User: The target is acyl carrier protein from Azospirillum, and the binder is a nanobody, each numbered sequentially along its chain.
Target sequence: MDKSMERENVSTLLLEVMQSVFFDPGITIDDETVAEDVNGWDSLSHVRLLLAIEKKFSITIGPLEADRLKNVGELIDLIQKKMAG
Starting nanobody: EVQLVESGGGLVQTGDSLRLSCAASGSDISNMNPAWFRQAPGKQRELVARVARSGRIRYADFAKVRFTISRDTAKQTVYLQMSSLRPEDTAVYYCAVTWSTRKYWGQGTQVTVSS

Modelled complex:
Amino acid sequence: MDKSMERENVSTLLLEVMQSVFFDPGITIDDETVAEDVNGWDSLSHVRLLLAIEKKFSITIGPLEADRLKNVGELIDLIQKKMAG
Amino acid sequence: EVQLVESGGGLVQTGDSLRLSCAASGSDISNMNPAWFRQAPGKQRELVARVARSGRIRYADFAKVRFTISRDTAKQTVYLQMSSLRPEDTAVYYCAVTWSTRKYWGQGTQVTVSS
């Protein structure tokens, strides 16, 4: 089984997680997307999002790693990196 | 397939104003995140301004005071109003939109600001 996942596939699964967490099937993301771009993304839903990502991708994201992320593009990169290792 | 066509660029003098337009076809821009980027000679392409699907607007620091992004969903058009133009604003300006996880680019319109 391939231990890594293509970045495009990570983006698609992340979008599905976000649509579920924020209750918005119309969400659109790109590398420049920030929390302010997404309706319903606040401090509580941020925690819910990180937990949902950890569950979906079977990874662990530390709070310092999360705090360093500038945008969704960096989040996708982090997920992809964690899945490979 | 989404297509974007920029217009409104040209040669202007320092202190002038200029309005760029980006006509979109192929899908409804109200479901997208329209943005303007620019690329000066020898520089990397950089974000100028963006409108999220939520309606929330973000500007690059250099654009916060002098530039305004807007959209007209009835006309399927995104605008960039540029005021107090400076020579360092000289660049090719690109319209972009994001739908789902895909980004679509226009071909760009040249803005040149002389002293």
Every structure and every outcome discussed here is a model's prediction; none is a laboratory measurement. The first trial makes two mutations in the binder, N33D in CDR1 and R50F in CDR2. Is N33D/R50F an upgrade?

Model: No, a predicted downgrade, so the starting design remains the running best. Neither version gives a pose the models trust, so there are no contacts to compare. One tentative inference is charge: N33D adds a negative charge and R50F removes a positive one, a poor direction against a target rich in acidic residues. The trial can't say which mutation matters more.

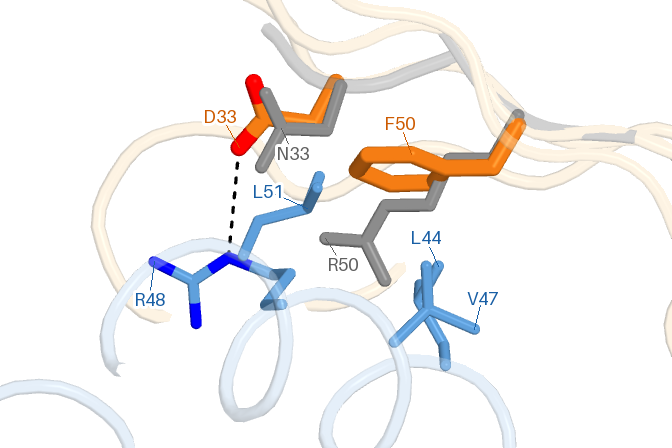
N33D/R50F, with the old binder laid onto the new pose: old side chains gray, new ones orange, and target residues L44, V47, R48 and L51 blue. These views use one predicted model apiece and draw its polar contacts as dashes; only those that persist from model to model count as bonds in the text.

User: The next trial goes back to the starting design and makes R50G/S54V, both in CDR2. Comment on whether R50G/S54V favours or disfavours binding to the target.

Model: It does neither; the prediction is about level, and the running best stays as it was. R50G removes a long, charged side chain and S54V swaps a small polar one for a greasy one. There is still no trustworthy pose before or after, so the contacts can't explain the tie.

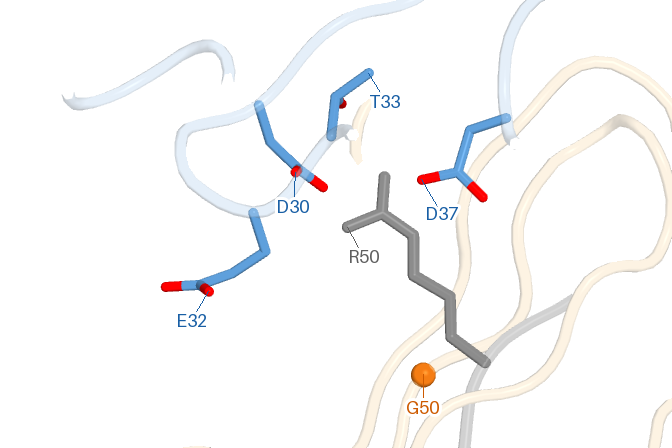
R50G, shown with target residues D30, E32, T33 and D37.

User: Now N33D returns, joined by two CDR3 mutations, T98Y and W99A. Could you kindly advise me whether N33D/T98Y/W99A weakens or strengthens the grip of this binder on the target?

Model: It is predicted to weaken it, and none of the three is kept. T98Y puts a large aromatic ring where a small polar side chain was, while W99A removes one. Again neither version settles into a reliable pose, so the cause stays open. The added negative charge of D33 may be part of it, but nothing here isolates it.

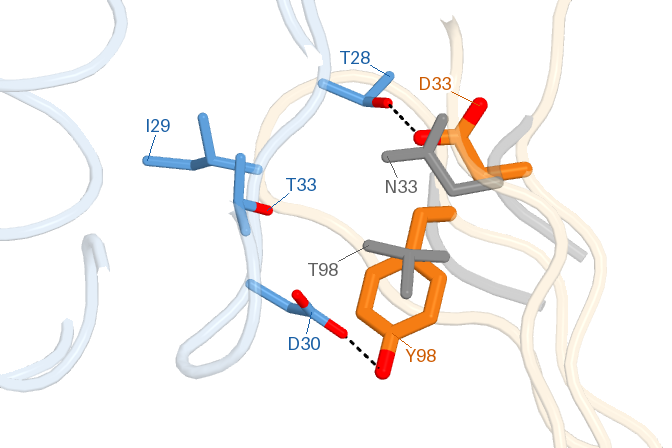
N33D/T98Y, shown with target residues T28, I29, D30 and T33.

User: From the same starting design, the next trial makes N31T in CDR1 and R56H in CDR2. Is N31T/R56H an upgrade?

Model: Yes, a predicted upgrade, and both mutations carry forward. A confident pose now appears where there was none. In it, the binder's H56 rests against the target's E36 and hydrogen-bonds to D37, while T31 only grazes T28. Histidine's polar ring plausibly suits this acidic patch, though the two mutations came together and the old contacts are unknown.

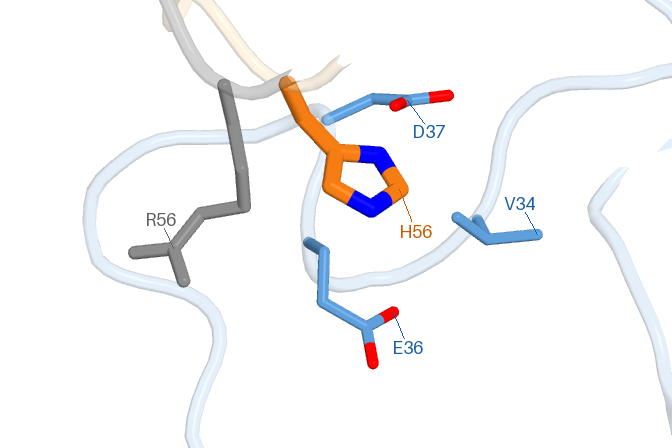
R56H, shown with target residues V34, E36 and D37.

User: On that new running best, the next trial makes four mutations: R53N and S54T in CDR2, W99L and S100Q in CDR3. Comment on whether R53N/S54T/W99L/S100Q favours or disfavours binding to the target.

Model: It favours binding, by prediction, and all four are kept. There is a cost: R53 had a salt bridge to the target's D24 and a hydrogen bond to the backbone of G26, and N53 makes only light contact with G26 and T28. T54 keeps its hydrogen bond to the backbone of D37, and L99 touches T28 as slightly as W99 did. The clearest gain is at Q100. It keeps the backbone hydrogen bonds to T28 and I29 that S100 had, and its longer side chain adds contact with L15 and a hydrogen bond to the backbone of P25. That extra reach may help, but the four aren't separated.

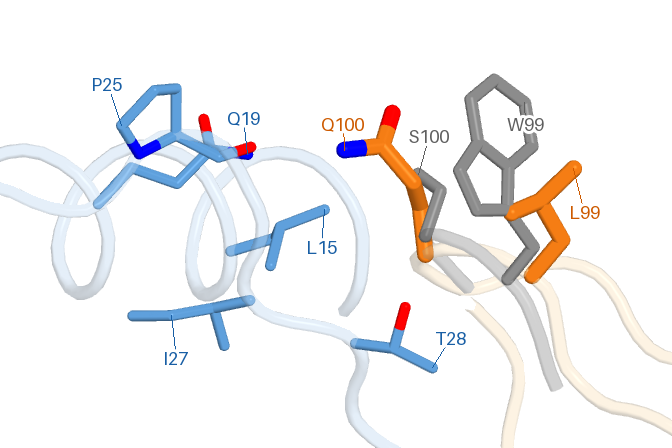
W99L/S100Q, shown with target residues L15, Q19, P25, I27 and T28.

User: Next come I29L in the binder's CDR1 and K103R in CDR3. Could you kindly advise me whether I29L/K103R weakens or strengthens the grip of this binder on the target?

Model: It is predicted to strengthen it, and both carry forward. The binder's residue 29 has no steady contact with the target as either isoleucine or leucine. K103 had none either, but R103 forms salt bridges with the target's D30 and E32 and lies against D30. Opposite charges meeting is the likely reason, although I29L came along with it.

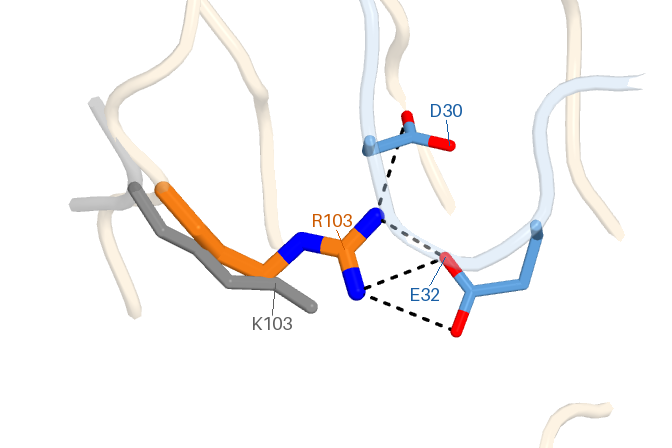
K103R, shown with target residues D30 and E32.

User: The next trial pairs T31S in CDR1 with R58S in CDR2. Is T31S/R58S an upgrade?

Model: Yes, a predicted upgrade, and both are kept. The contacts don't explain it. S31 keeps the backbone hydrogen bond to the target's T28 that T31 made. R58 had a hydrogen bond to the backbone of E32 and rested against V34, whereas S58 merely brushes D37. On paper that is a loss, so the gain must come from something the contact list doesn't show.

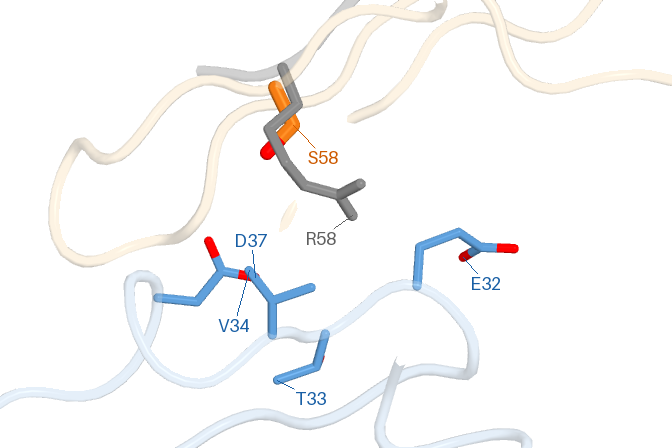
R58S, shown with target residues E32, T33, V34 and D37.

User: Now S31N in CDR1 is combined with L99I and Q100S in CDR3. Comment on whether S31N/L99I/Q100S favours or disfavours binding to the target.

Model: It disfavours binding, by prediction, and the running best is unchanged. N31 keeps the backbone hydrogen bond to T28, and I99 touches T28 as lightly as L99 did. The visible difference is at position 100: S100 retains the backbone hydrogen bonds to T28 and I29 but loses Q100's contact with L15. The shorter side chain is a reasonable suspect, not a proven one.

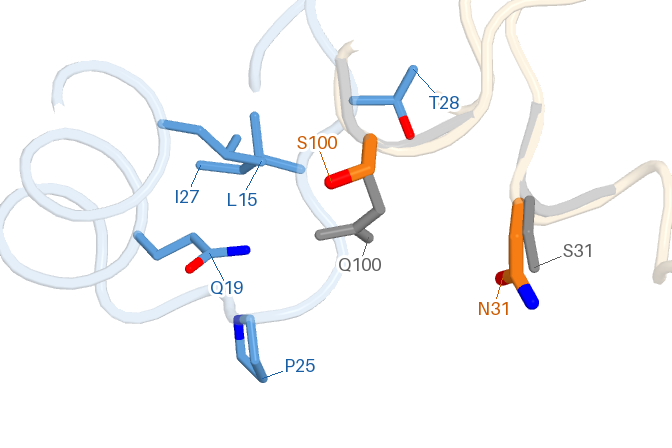
S31N/Q100S, shown with target residues L15, Q19, P25, I27 and T28.

User: The next trial makes four mutations: N33D in CDR1, T54S in CDR2, and Q100T and T101F in CDR3. Could you kindly advise me whether N33D/T54S/Q100T/T101F weakens or strengthens the grip of this binder on the target?

Model: It is predicted to weaken it greatly, and nothing is kept. The confident pose disappears. Before, N33 bonded to the target's D30 and the backbone of T28, T54 to the backbone of D37, Q100 reached L15, and T101 sat against S11, L15 and I29. D33 would bring a negative charge close to D30, which is one plausible problem, but four simultaneous mutations can't be untangled.

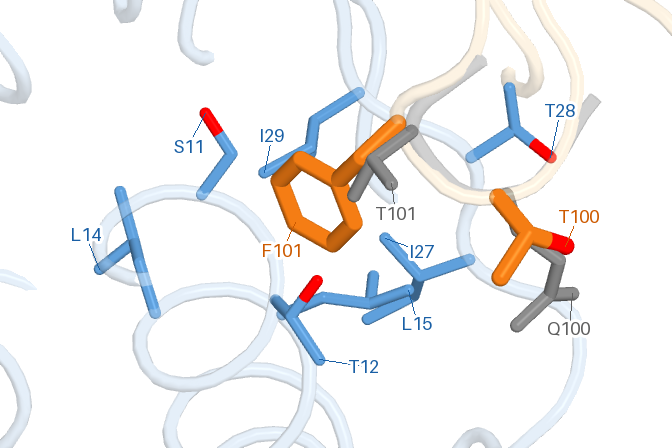
Q100T/T101F, with the variant laid onto the earlier design's pose, shown with target residues S11, T12, L14, L15, I27, T28 and I29.

User: From the running best, the next trial makes D28P and P34S in CDR1 and T101V in CDR3. Is D28P/P34S/T101V an upgrade?

Model: Yes, a predicted upgrade, and all three carry forward. Binder positions 28 and 34 have no steady contact with the target before or after. V101 touches the same S11, L15 and I29 that T101 did. Valine is more hydrophobic, which should suit L15 and I29, but the share owed to each mutation is unknown.

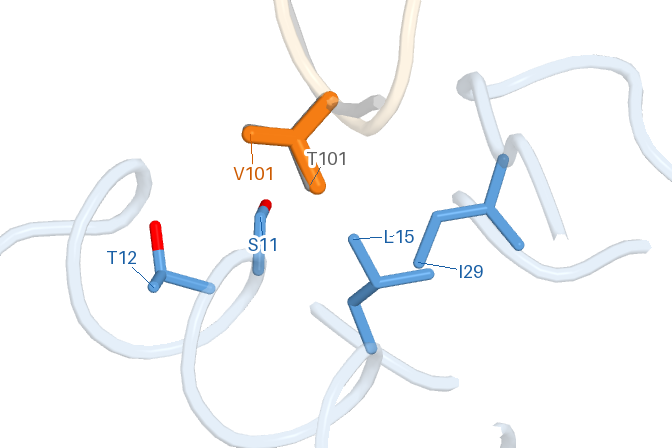
T101V, shown with target residues S11, T12, L15 and I29.

User: Next, R50L in CDR2 is joined by L99Q in CDR3. Comment on whether R50L/L99Q favours or disfavours binding to the target.

Model: It strongly disfavours binding, by prediction, and the running best stands. R50 makes salt bridges with the target's D30 and D37 and lies against E32; L50 only skims those three acids. Q99 still just touches T28, as L99 does. The lost positive charge is the likeliest reason, though the mutations were made together.

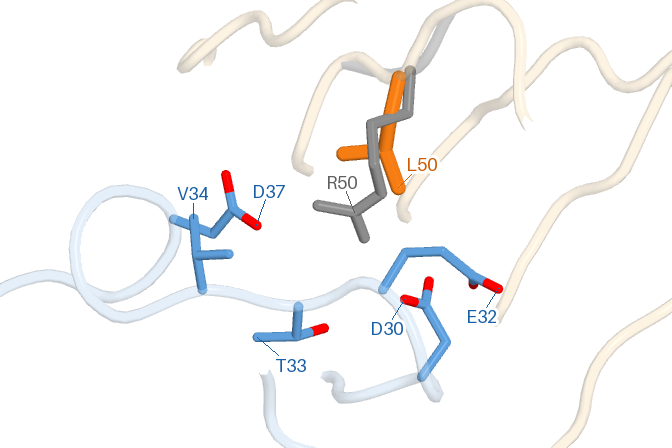
R50L, shown with target residues D30, E32, T33, V34 and D37.

User: The next trial trims two side chains, with N53G in CDR2 and T98A in CDR3. Could you kindly advise me whether N53G/T98A weakens or strengthens the grip of this binder on the target?

Model: It is predicted to weaken it greatly, so neither is kept. N53 hydrogen-bonds to the backbone of the target's G26 and rests on T28; G53 has no steady contact. T98 hydrogen-bonds to D30, while A98 only lies against it. Losing two polar side chains, and their hydrogen bonds, fits the result, without showing which loss costs more.

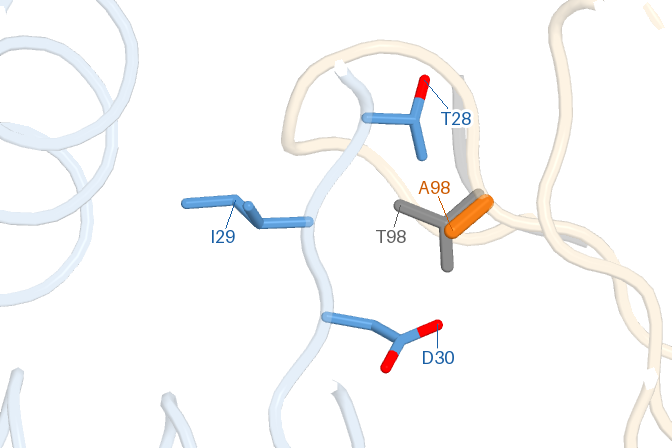
T98A, shown with target residues T28, I29 and D30.

User: Now S31L in CDR1 is paired with N53D in CDR2. Is S31L/N53D an upgrade?

Model: No, a large predicted downgrade, and the running best holds. No dependable pose remains. S31 had only a light contact with T28, while N53 had its hydrogen bond to the backbone of G26. D53 adds negative charge facing an acidic target, a possible cause, but S31L may contribute too.

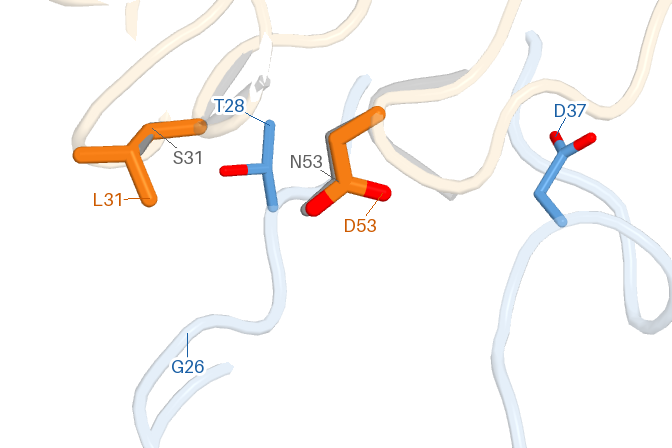
S31L/N53D, with the variant laid onto the earlier design's pose, shown with target residues G26, T28 and D37.

User: The next trial makes N33H in CDR1 and H56N in CDR2. Comment on whether N33H/H56N favours or disfavours binding to the target.

Model: It disfavours binding, by prediction, and neither is kept. H33 keeps the hydrogen bond to the backbone of T28 and gains one to T33, but loses the one N33 made to D30. N56 matches H56, touching E36 and bonding to D37. Elsewhere, N53 loses its hydrogen bond to the backbone of G26. The bulkier H33 may shift its neighbours slightly, but that is only a guess.

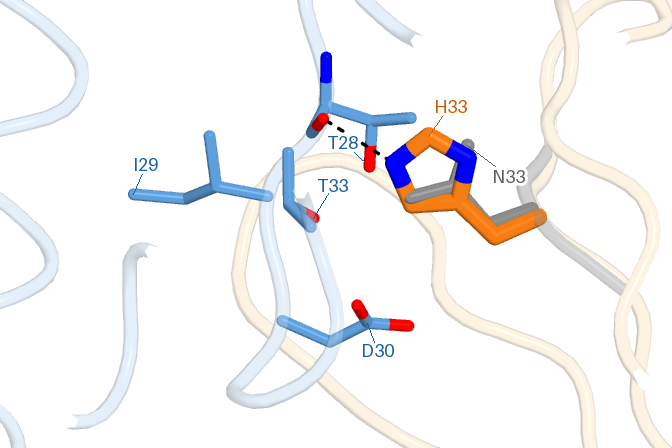
N33H, shown with target residues T28, I29, D30 and T33.

User: Next is S31R in CDR1, with N53G in CDR2 and T98G in CDR3. Could you kindly advise me whether S31R/N53G/T98G weakens or strengthens the grip of this binder on the target?

Model: It is predicted to weaken it greatly, and the running best stays. R31 makes a backbone hydrogen bond to T28 but no salt bridge. G53 again has no steady contact, and G98 loses the hydrogen bond to D30, only touching T28. The two missing polar side chains are the likelier reason, though the three mutations aren't separated.

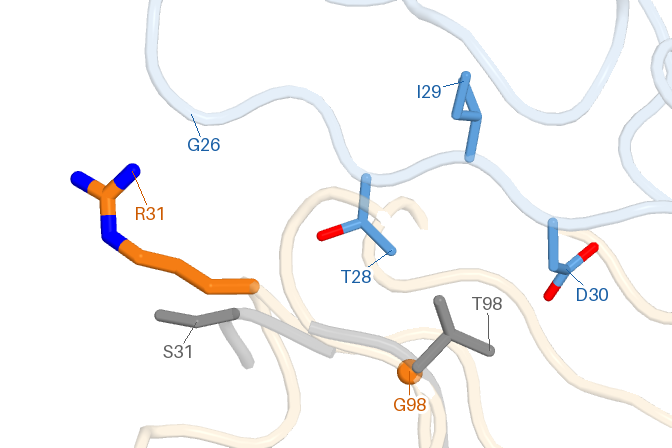
S31R/T98G, shown with target residues G26, T28, I29 and D30.

User: The next trial makes N33K in CDR1 and T98Y in CDR3. Is N33K/T98Y an upgrade?

Model: No, a large predicted downgrade, and neither is kept. The confident pose is lost, along with the hydrogen bonds N33 and T98 both make to D30. Adding positive charge near an acid isn't enough here. Both new side chains are much larger, so crowding is a plausible reason.

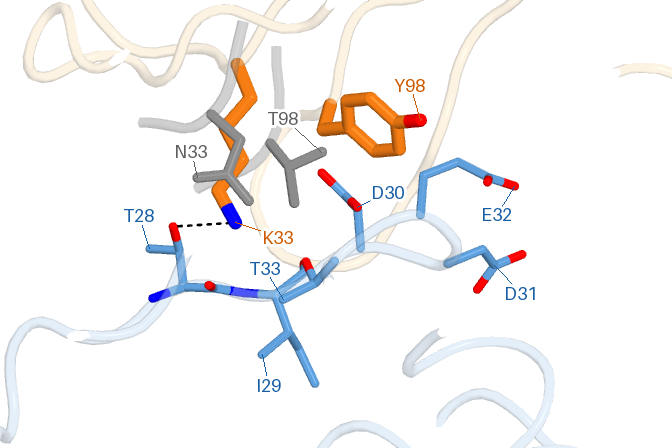
N33K/T98Y, shown with target residues T28, I29, D30, D31, E32 and T33.

User: Now R50Y and T54S, both in CDR2. Comment on whether R50Y/T54S favours or disfavours binding to the target.

Model: It disfavours binding, by prediction, and the running best is unchanged. Y50 hydrogen-bonds to D30 and T33 and lies against D30, E32 and D37, but it can't replace R50's salt bridges to D30 and D37. S54 keeps the hydrogen bond to the backbone of D37 and loses T54's contact with D37 and N39. The missing positive charge is the likelier reason, with T54S a possible contributor.

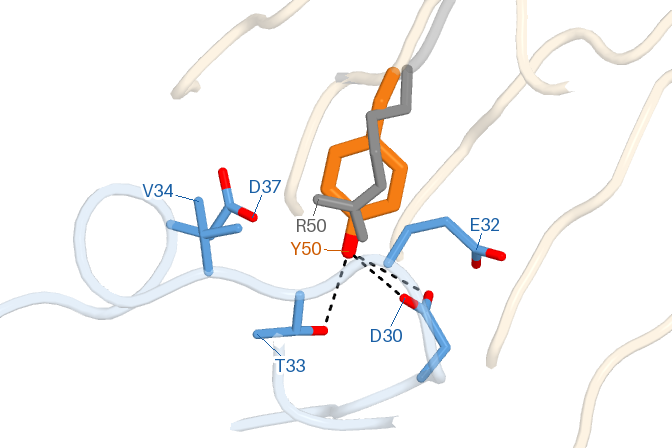
R50Y, shown with target residues D30, E32, T33, V34 and D37.

User: Which design is the best overall, and how does it compare with the start?

Model: It is the one that took in D28P/P34S/T101V, on top of the mutations kept before it. It is predicted to be far better than the start, and its modelled interface is confident where the start had none.
Best design: EVQLVESGGGLVQTGDSLRLSCAASGSPLSSMNSAWFRQAPGKQRELVARVANTGHISYADFAKVRFTISRDTAKQTVYLQMSSLRPEDTAVYYCAVTLQVRRYWGQGTQVTVSS

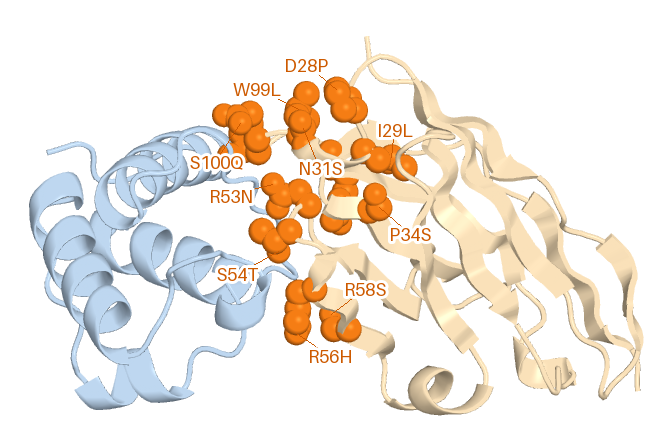
The whole final complex, with the target pale blue, the binder pale orange, and the side chains that differ from the start as orange spheres.

User: What does this target want from a binder?

Model: The predictions favor positive charge facing the acids D30, E32 and D37. R50 and R103 supply it, and replacing R50 with leucine or tyrosine loses the salt bridges. The early tie with R50G came before there was any confident pose, so it says little.

Around that core, they favor modest, polar side chains. N33 and T98 both bond to D30, and N53 bonds to the backbone of G26. Aspartate, lysine and histidine at 33, glycine and aspartate at 53, and alanine, glycine and tyrosine at 98 all appear only in losing trials, always with other mutations. T54 and H56 serve the D37 side, though N56 makes the same contacts as H56.

In CDR3, Q100 offers reach towards L15, and V101 a compact hydrophobic surface for S11, L15 and I29; phenylalanine at 101 appears only in a trial that lost the pose. Position 31 seems to want something small, such as serine.

What to avoid, then, is added negative charge, loss of R50, and bulk or bare glycine where a small polar side chain is already bonding. Most of these lessons rest on combined mutations, so single changes would be needed to confirm them, and experiments to show whether anything binds at all.